Engineer: The target is a DUF2397 family protein from Halobacillus yeomjeoni: MNGIRKPLLQETLYLCTDQWVYRVIIHYCYKRYKGSDGYVSPEELLEYLQGTEEFENYSLEEVEHDLKALELLGNLVSTNEQHETQESGSKSEVRYKVSEVTVGFQKVIERLESTKLEKHAI

The starting nanobody, numbered sequentially along its chain, is: QVQLQESGGGLVQAGGSLRLSCAASGSISGFLATGWYRQAPGKQRELLASINSNGYLNYADSVKDRFTISRDNAKNTVYLQINSLKPEDTAVYYCNSLYSESGRRDKTYWGQGTQVTVSS

Co-folded model of the target and the binder:
Amino acid sequence: MNGIRKPLLQETLYLCTDQWVYRVIIHYCYKRYKGSDGYVSPEELLEYLQGTEEFENYSLEEVEHDLKALELLGNLVSTNEQHETQESGSKSEVRYKVSEVTVGFQKVIERLESTKLEKHAI
Amino acid sequence: QVQLQESGGGLVQAGGSLRLSCAASGSISGFLATGWYRQAPGKQRELLASINSNGYLNYADSVKDRFTISRDNAKNTVYLQINSLKPEDTAVYYCNSLYSESGRRDKTYWGQGTQVTVSS
């Protein structure tokens, strides 16, 4: 019972915030974690977001802001590779990966969504 | 907007302590989180500790037994107590705070940094 009364970790704020784009970003980074080395560039994330109607006008500056916010909250970890090729414009040199605790949260969510899908199929 | 002002850095002997302050002013009602970072010459900026609006704390493993983060809500100031200082703690220390804005995305703000120098 004592563990239930403890405050949530700051890494859980993305689950509760009105900034639902955080949940979209984390979901995408989690899929990339499962499929490869798990690191996501701001440009790759921008392309993914702009493929949806809700974020078609999203900017690279907004993506970089959201990634830094999620790093501050503990959901992402970054790598700063000084040797990455820099494109013209506002390209970021930093890539991001879901943190271990966030992987844990996403595994629970994935299981819960599978349970909901089974109920809807009935 | 939000402006952040760091203070409390300086020159200190190894084994000493400092308390760094990150005071926020401006449109401060939407506070979500503050992190303390440091950057030594030639190194990447690294997150050391963070505190959110619910009072949750997180620490990098490298500093968790020597550094303590706290917030004075009335003064809108986040502190970093840095104890048992070593020469390798020499760096510029920065705070970065995340604030919500009504009807818009959250925004992060950086302070200007405060130098901590630890002599042997």
């Amino acid at each position: 019972m004592n563990g239930i009364r403890k405050p949530l970790l700051q890494e859980t704020l993305y689950l509760c915030t009105d900034q639902w784009v955080y949940r979209v970003i984390i979901h995408y980074c989690y899929k990339r974690y499962k499929g490869s080395d798990g690191y996501v560039s701001p440009e790759e994330l921008l392309e993914y977001l702009q493929g949806t109607e809700e974020f078609e006008n999203y900017s690279l500056e907004e993506v970089e802001h959201d990634l830094k916010a999620l790093e501050l909250l503990g959901n992402l970890v970054s790598t700063n590779e000084q040797h990455e090729t820099q494109e013209s414009g506002s390209k970021s040199e930093v890539r991001y990966k879901v943190s271990e605790v966030t992987v844990g949260f996403q595994k629970v969510i994935e299981r819960l969504e599978s349970t909901k899908l089974e109920k809807h199929a009935i | 907007q939000v402006q952040l002002q760091e203070s409390g850095g300086g020159l200190v002997q190894a084994g000493g302590s400092l308390r760094l302050s990150c005071a926020a002013s401006g449109s401060i009602s939407g506070f979500l989180a503050t992190g303390w970072y440091r950057q030594a010459p030639g190194k990447q900026r690294e997150l050391l500790a963070s505190i959110n609006s619910n009072g949750y704390l997180n620490y990098a493993d490298s500093v968790k037994d020597r550094f303590t983060i706290s917030r004075d809500n009335a003064k809108n100031t986040v502190y970093l107590q840095i104890n048992s200082l070593k020469p390798e703690d020499t760096a510029v220390y920065y705070c970065n705070s995340l604030y919500s804005e009504s009807g818009r995305r959250d925004k992060t703000y950086w302070g200007q940094g405060t130098q901590v120098t630890v002599s042997s």

Analyst: All structures and effects here come from computational prediction, with nothing measured in a lab.

Engineer: What does Ala33→Pro + Arg104→Lys + Arg105→Gly do to the nanobody?

Analyst: It is predicted to destabilize the complex. Position 33 lies in CDR1 and the others in CDR3. Neither design has a reliable pose, so contacts cannot explain the loss. The starting sequence remains the baseline.

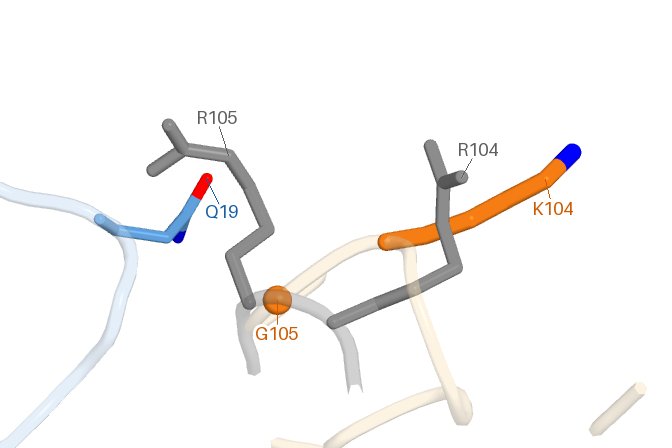
Arg105→Gly and Arg104→Lys near target Gln19, with old side chains gray, new ones orange and target residues blue. Throughout, dashed lines are the polar contacts of just the one model drawn; the text goes by what most predictions agree on, which may be fewer bonds.

Engineer: And Gly35→Asn + Tyr56→Lys + Arg104→Ser?

Analyst: Destabilization is predicted here too. The variant changes all three CDRs, including an aromatic-to-cationic swap in CDR2, but its placement is too uncertain to interpret.

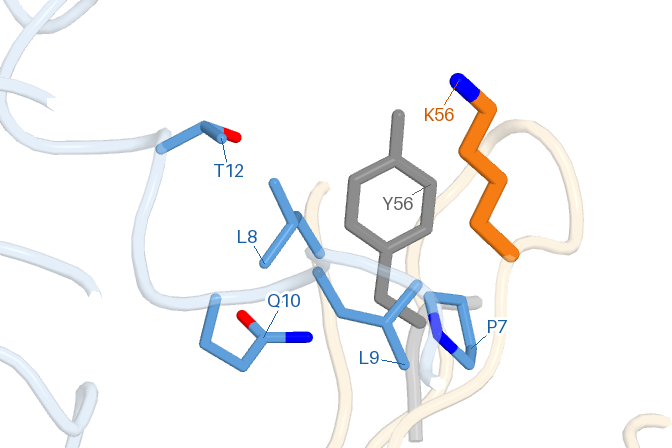
Tyr56→Lys with target Pro7, Leu8, Leu9, Gln10 and Thr12.

Engineer: How about Ser50→Glu + Arg105→Tyr + Asp106→Gly?

Analyst: The complex is predicted to be less stable. CDR2 gains an acid and CDR3 loses a charged pair, still without a dependable pose. The baseline stands.

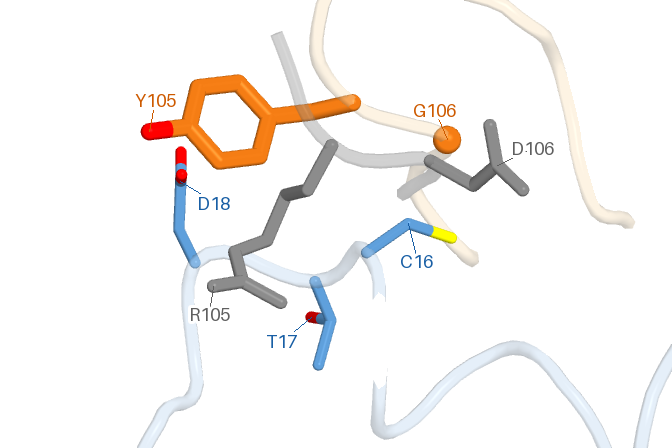
Arg105→Tyr and Asp106→Gly with target Cys16, Thr17 and Asp18.

Engineer: What about Tyr56→Gly + Glu101→Gln + Arg104→Glu?

Analyst: This is predicted to stabilize the complex, and it becomes the baseline. A credible pose now appears. Gly56 grazes target Gln10, Glu104 grazes target Gln19, and Gln101 makes no lasting contact. Since the new residues touch so little, they may help indirectly, perhaps by clearing a bulky ring from CDR2 or making CDR3 less positive. No single substitution can take the credit.

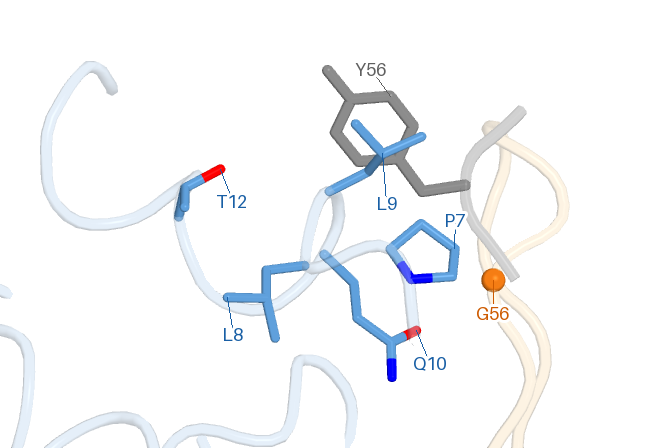
Tyr56→Gly with target Pro7, Leu8, Leu9, Gln10 and Thr12.

Engineer: From that baseline, Asn54→His + Gly56→Ser + Arg105→Phe?

Analyst: A large destabilization is predicted, and no reliable pose remains. In the baseline, the nanobody's Asn54 rests against target Leu9, while Arg105 hydrogen-bonds to target Tyr58 and forms salt bridges with target Glu62 and Asp66. Phenylalanine can supply neither the charge nor that hydrogen bond, a plausible cause, though the CDR2 changes may contribute.

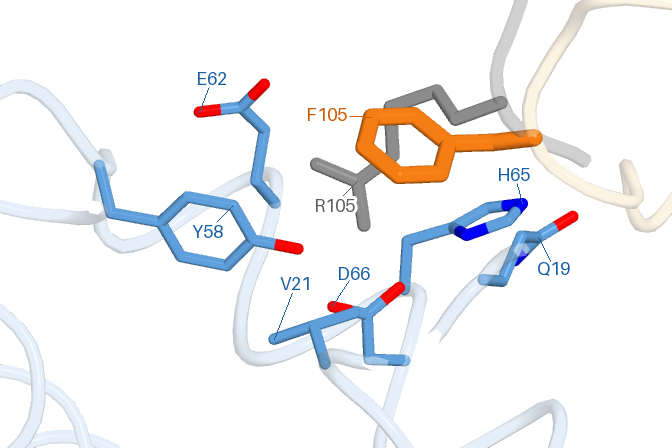
Arg105→Phe with target residues including Tyr58, Glu62 and Asp66.

Engineer: What happens with Gly35→Tyr + Asn52→Tyr + Leu98→Tyr?

Analyst: These are predicted to destabilize the complex severely, again leaving no trustworthy pose. Gly35 had been skimming target Leu72, Asn52 lying against target Gln10, and Leu98 packing on target Ala69 and Leu73. Large rings probably crowd a surface that smaller residues already reach.

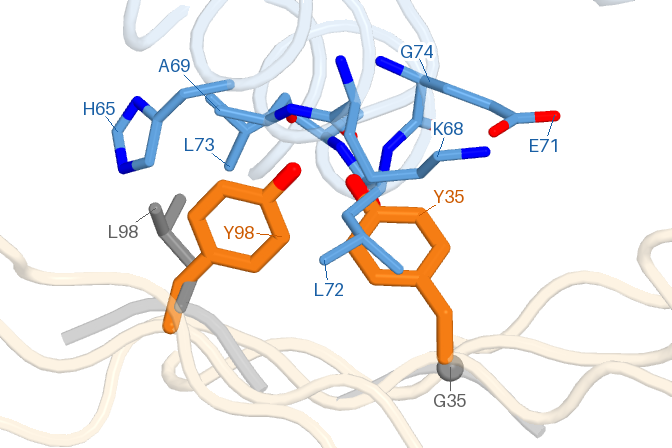
Leu98→Tyr and Gly35→Tyr overlaid on the baseline pose, with target residues including Ala69, Leu72 and Leu73.

Engineer: And Asn96→Leu + Leu98→Met + Asp106→Gly?

Analyst: The complex is predicted to be much more stable, and this CDR3 variant is the new baseline. Asn96 only brushed target Lys68 and Leu72, whereas Leu96 packs against both. Met98 keeps leucine's contacts with target Ala69 and Leu73 and also reaches target Tyr22. Nonpolar, flexible side chains seem to suit this largely hydrophobic helical surface. Gly106 gives up aspartate's packing on target Gln19 and a backbone hydrogen bond to target His65.

In CDR2, Ser50 gains packing on target Leu9 and a hydrogen bond to the target's Leu72 backbone, and Asn52 trades its contact with target Gln10 for a bond to the target's Leu8 backbone. Arg105 lets go of target Glu62. Better packing is a likely explanation, but the gain belongs to the whole set.

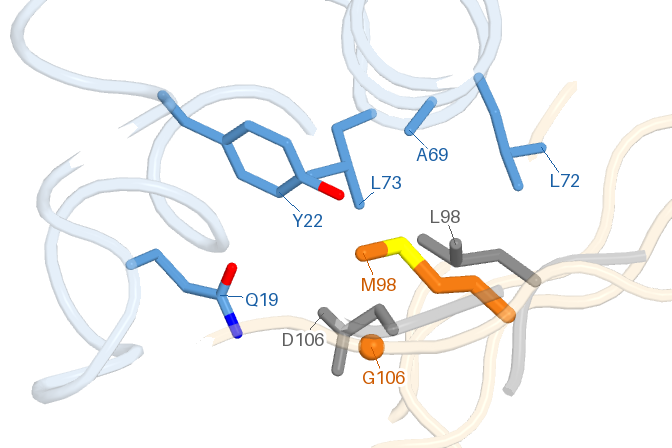
Leu98→Met and Asp106→Gly with target Gln19, Tyr22, Ala69, Leu72 and Leu73.

Engineer: On that background, Leu57→Glu + Leu96→Phe + Gly106→Tyr?

Analyst: It is predicted to destabilize the complex sharply. There are new contacts: Glu57 in CDR2 forms a salt bridge with target Lys6, and Tyr106 packs on target Leu13 and Tyr22, while Phe96 keeps leucine's partners. However, Met98 loses target Tyr22, and Asn52 loses its bond to the target's Leu8 backbone. Tyr106 may be displacing Met98, so an added contact can cost an existing one.

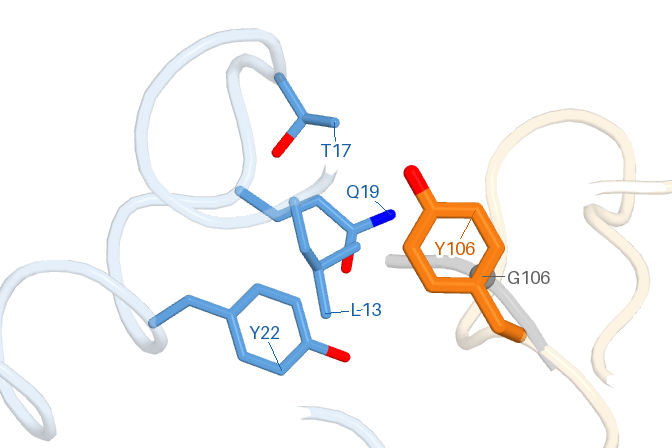
Gly106→Tyr with target Leu13, Thr17, Gln19 and Tyr22.

Engineer: What of Thr34→Met + Gly35→Tyr + Asn52→Val?

Analyst: Strong destabilization is predicted, with a different pose. The baseline's Thr34 and Gly35 lightly touch target Leu72; now Met34 has no steady partner and Tyr35 lies on target Leu9. Asn52 had packed on that Leu9 and hydrogen-bonded to target Thr12 and the Leu8 backbone. Valine's side chain cannot form such bonds, and it has no stable contact. The missing amide, the added bulk or both could be responsible.

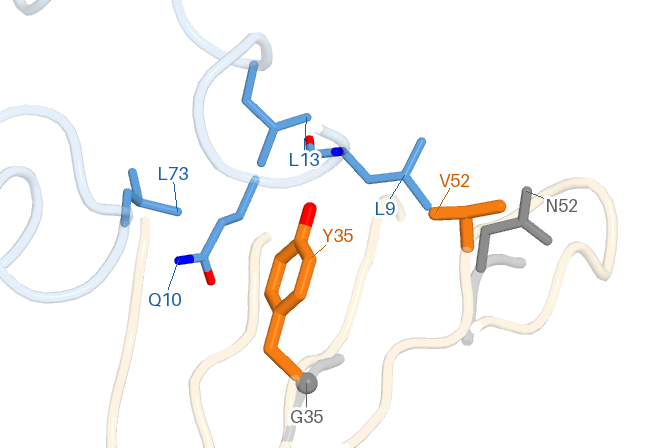
Asn52→Val and Gly35→Tyr with target Leu9, Gln10, Leu13 and Leu73.

Engineer: How does Gln101→Glu + Arg105→Pro + Thr108→Asp fare?

Analyst: The predicted complex is far less stable. Position 101 stays out of steady contact, and Asp108 keeps threonine's hydrogen bond to target His65. Pro105, though, forfeits arginine's packing on target Val21, its bond to target Tyr58 and its salt bridge to target Asp66. Framework Tyr37 also loses target Lys68 and Glu71. Removing a cation while adding acids probably suits the area around target Asp66 poorly.

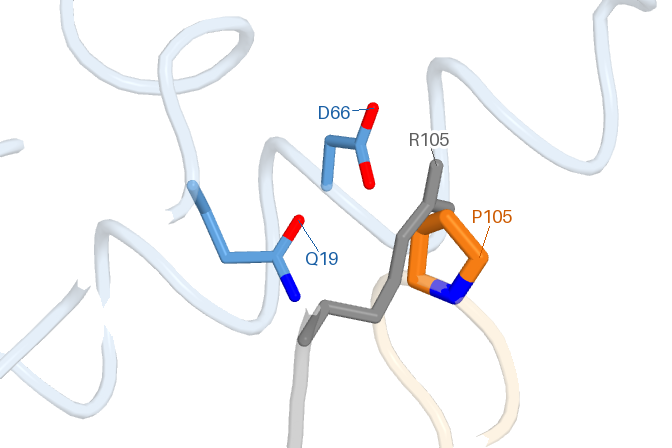
Arg105→Pro with target Gln19 and Asp66.

Engineer: And Leu32→Thr + Ser50→Arg + Leu96→Tyr?

Analyst: This is predicted to destabilize the complex greatly, with no convincing pose left. Leu32 in CDR1 was only peripheral, near target Thr12 and Cys16. Ser50 fitted between target Leu9 and Leu72, where arginine may be too long, and Tyr96 brings a polar ring to where leucine packed on target Lys68 and Leu72.

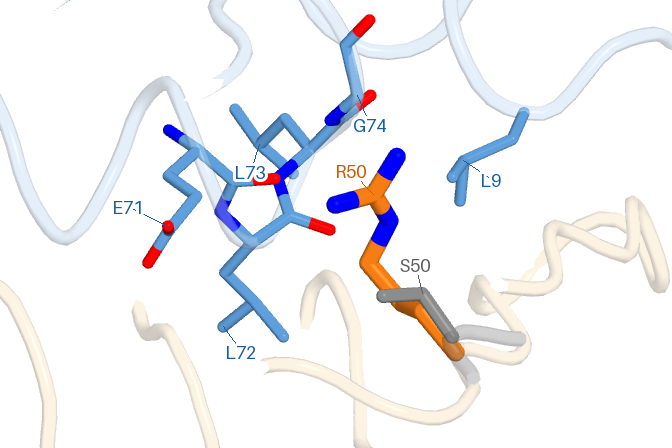
Ser50→Arg overlaid on the baseline pose, with target residues including Leu9, Glu71 and Leu72.

Engineer: What about Glu104→Lys + Arg105→Pro + Thr108→Ser?

Analyst: Stability is predicted to fall, and the pose shifts. Lys104, like glutamate, only grazes target Asp18. Pro105 replaces arginine's interactions with a backbone hydrogen bond to target Thr17, and Ser108 bonds to target His65 through both side chain and backbone. The framework picks up contacts with target Lys68 and Val94, but these apparently do not make up for the lost arginine.

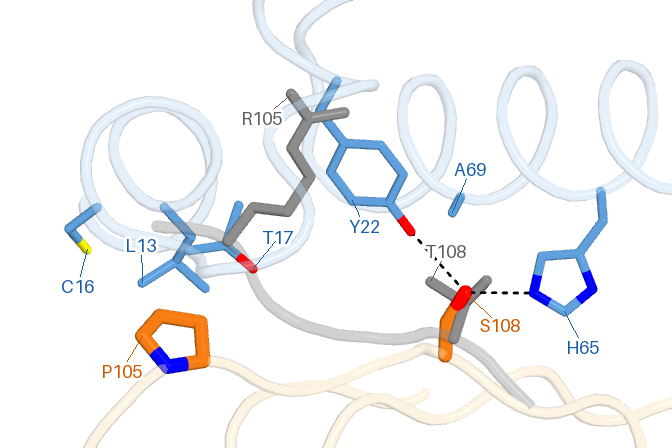
Arg105→Pro and Thr108→Ser with target residues including Thr17, Tyr22 and His65.

Engineer: What does Ala33→Tyr + Gly56→Phe + Gly103→His do?

Analyst: It is predicted to leave the complex much less stable. Tyr33 packs on target Gln10 and Leu13, away from alanine's light contact with target Leu72 and Leu73. Phe56 and His103 lose even the faint contacts the glycines had. The pose moves, framework Tyr37 and Leu47 lose target Glu71, and the nanobody's Arg45 approaches the like-charged target Lys68. The rings may be pushing the nanobody out of position.

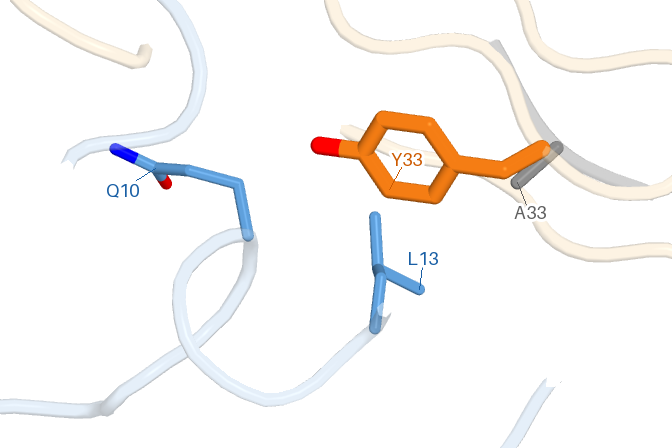
Ala33→Tyr with target Gln10 and Leu13.

Engineer: And Asn52→Pro + Gly103→Arg + Glu104→Pro?

Analyst: A steep loss of stability is predicted. Pro52 rests on target Gln10 without asparagine's hydrogen bonds, and Arg103 and Pro104 lose their predecessors' light contact with target Asp18. In the shifted pose, the nanobody's Ser50 and Asn58 both leave target Leu9. This fits a role for Asn52 in seating CDR2, although the CDR3 changes could also matter.

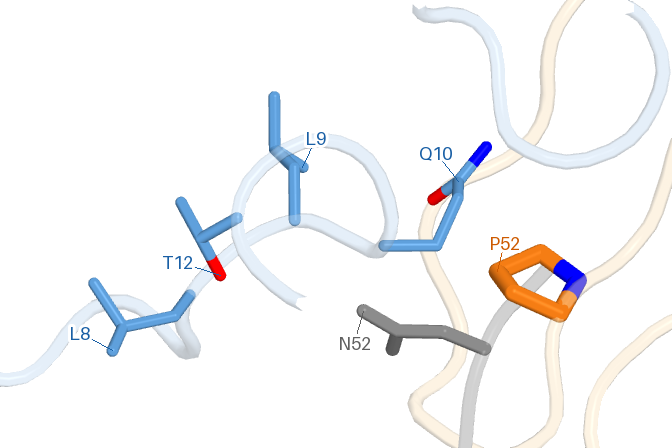
Asn52→Pro with target Leu8, Leu9, Gln10 and Thr12.

Engineer: How about Ala33→Ser + Gly56→Asn + Thr108→Val?

Analyst: Together they are predicted to destabilize the complex heavily. Ser33 gains packing on target Leu72 and a hydrogen bond to its backbone, but Ser50 loses its own bond there and its contact with target Leu9. Asn56 grazes target Lys6 instead of Pro7 through Leu9, and Asn52 loses the target's Leu8 backbone. Val108 packs on target Ala69 but has no hydroxyl for target His65. The new contacts seem a poor exchange for those lost.

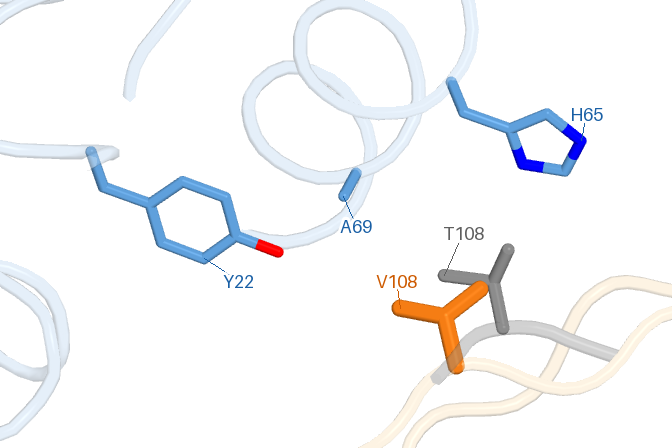
Thr108→Val with target Tyr22, His65 and Ala69.

Engineer: Which design comes out best overall?

Analyst: The one combining Tyr56→Gly + Glu101→Gln + Arg104→Glu with Asn96→Leu + Leu98→Met + Asp106→Gly. Its complex is predicted to be far more stable than the starting one, with moderate confidence in the interface.

Its sequence is: QVQLQESGGGLVQAGGSLRLSCAASGSISGFLATGWYRQAPGKQRELLASINSNGGLNYADSVKDRFTISRDNAKNTVYLQINSLKPEDTAVYYCLSMYSQSGERGKTYWGQGTQVTVSS

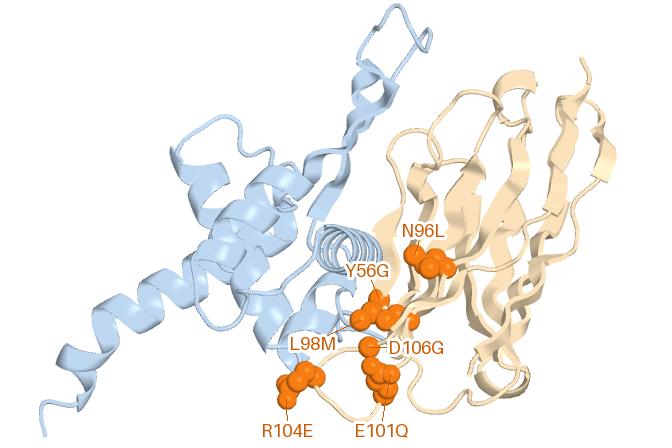
The whole final complex, with the target pale blue, the nanobody pale orange and side chains that differ from the start as orange spheres.

Engineer: So what does this target want from a binder?

Analyst: The predictions favor flexible, nonpolar side chains in CDR3: Leu96 against target Lys68 and Leu72, and Met98 against target Tyr22, Ala69 and Leu73. Beside them, they favor a long cation, Arg105, reaching target Tyr58 and Asp66, and a hydrogen-bonding residue at 108 for target His65.

In CDR2, they favor compact polar residues. Ser50, Asn52 and Asn58 surround target Leu9 and hydrogen-bond nearby, while Asn54 rests on target Pro7. The framework contributes too, with Tyr37, Leu47 and Trp110 meeting target Lys68 or Glu71, and Gln44 bonding to target Ser92.

The predictions argue against replacing Asn52 or Arg105, enlarging Gly56, or putting aromatic rings at nanobody positions 33, 35, 96, 98 and 106. Because the substitutions always come in groups, each of these preferences is an inference.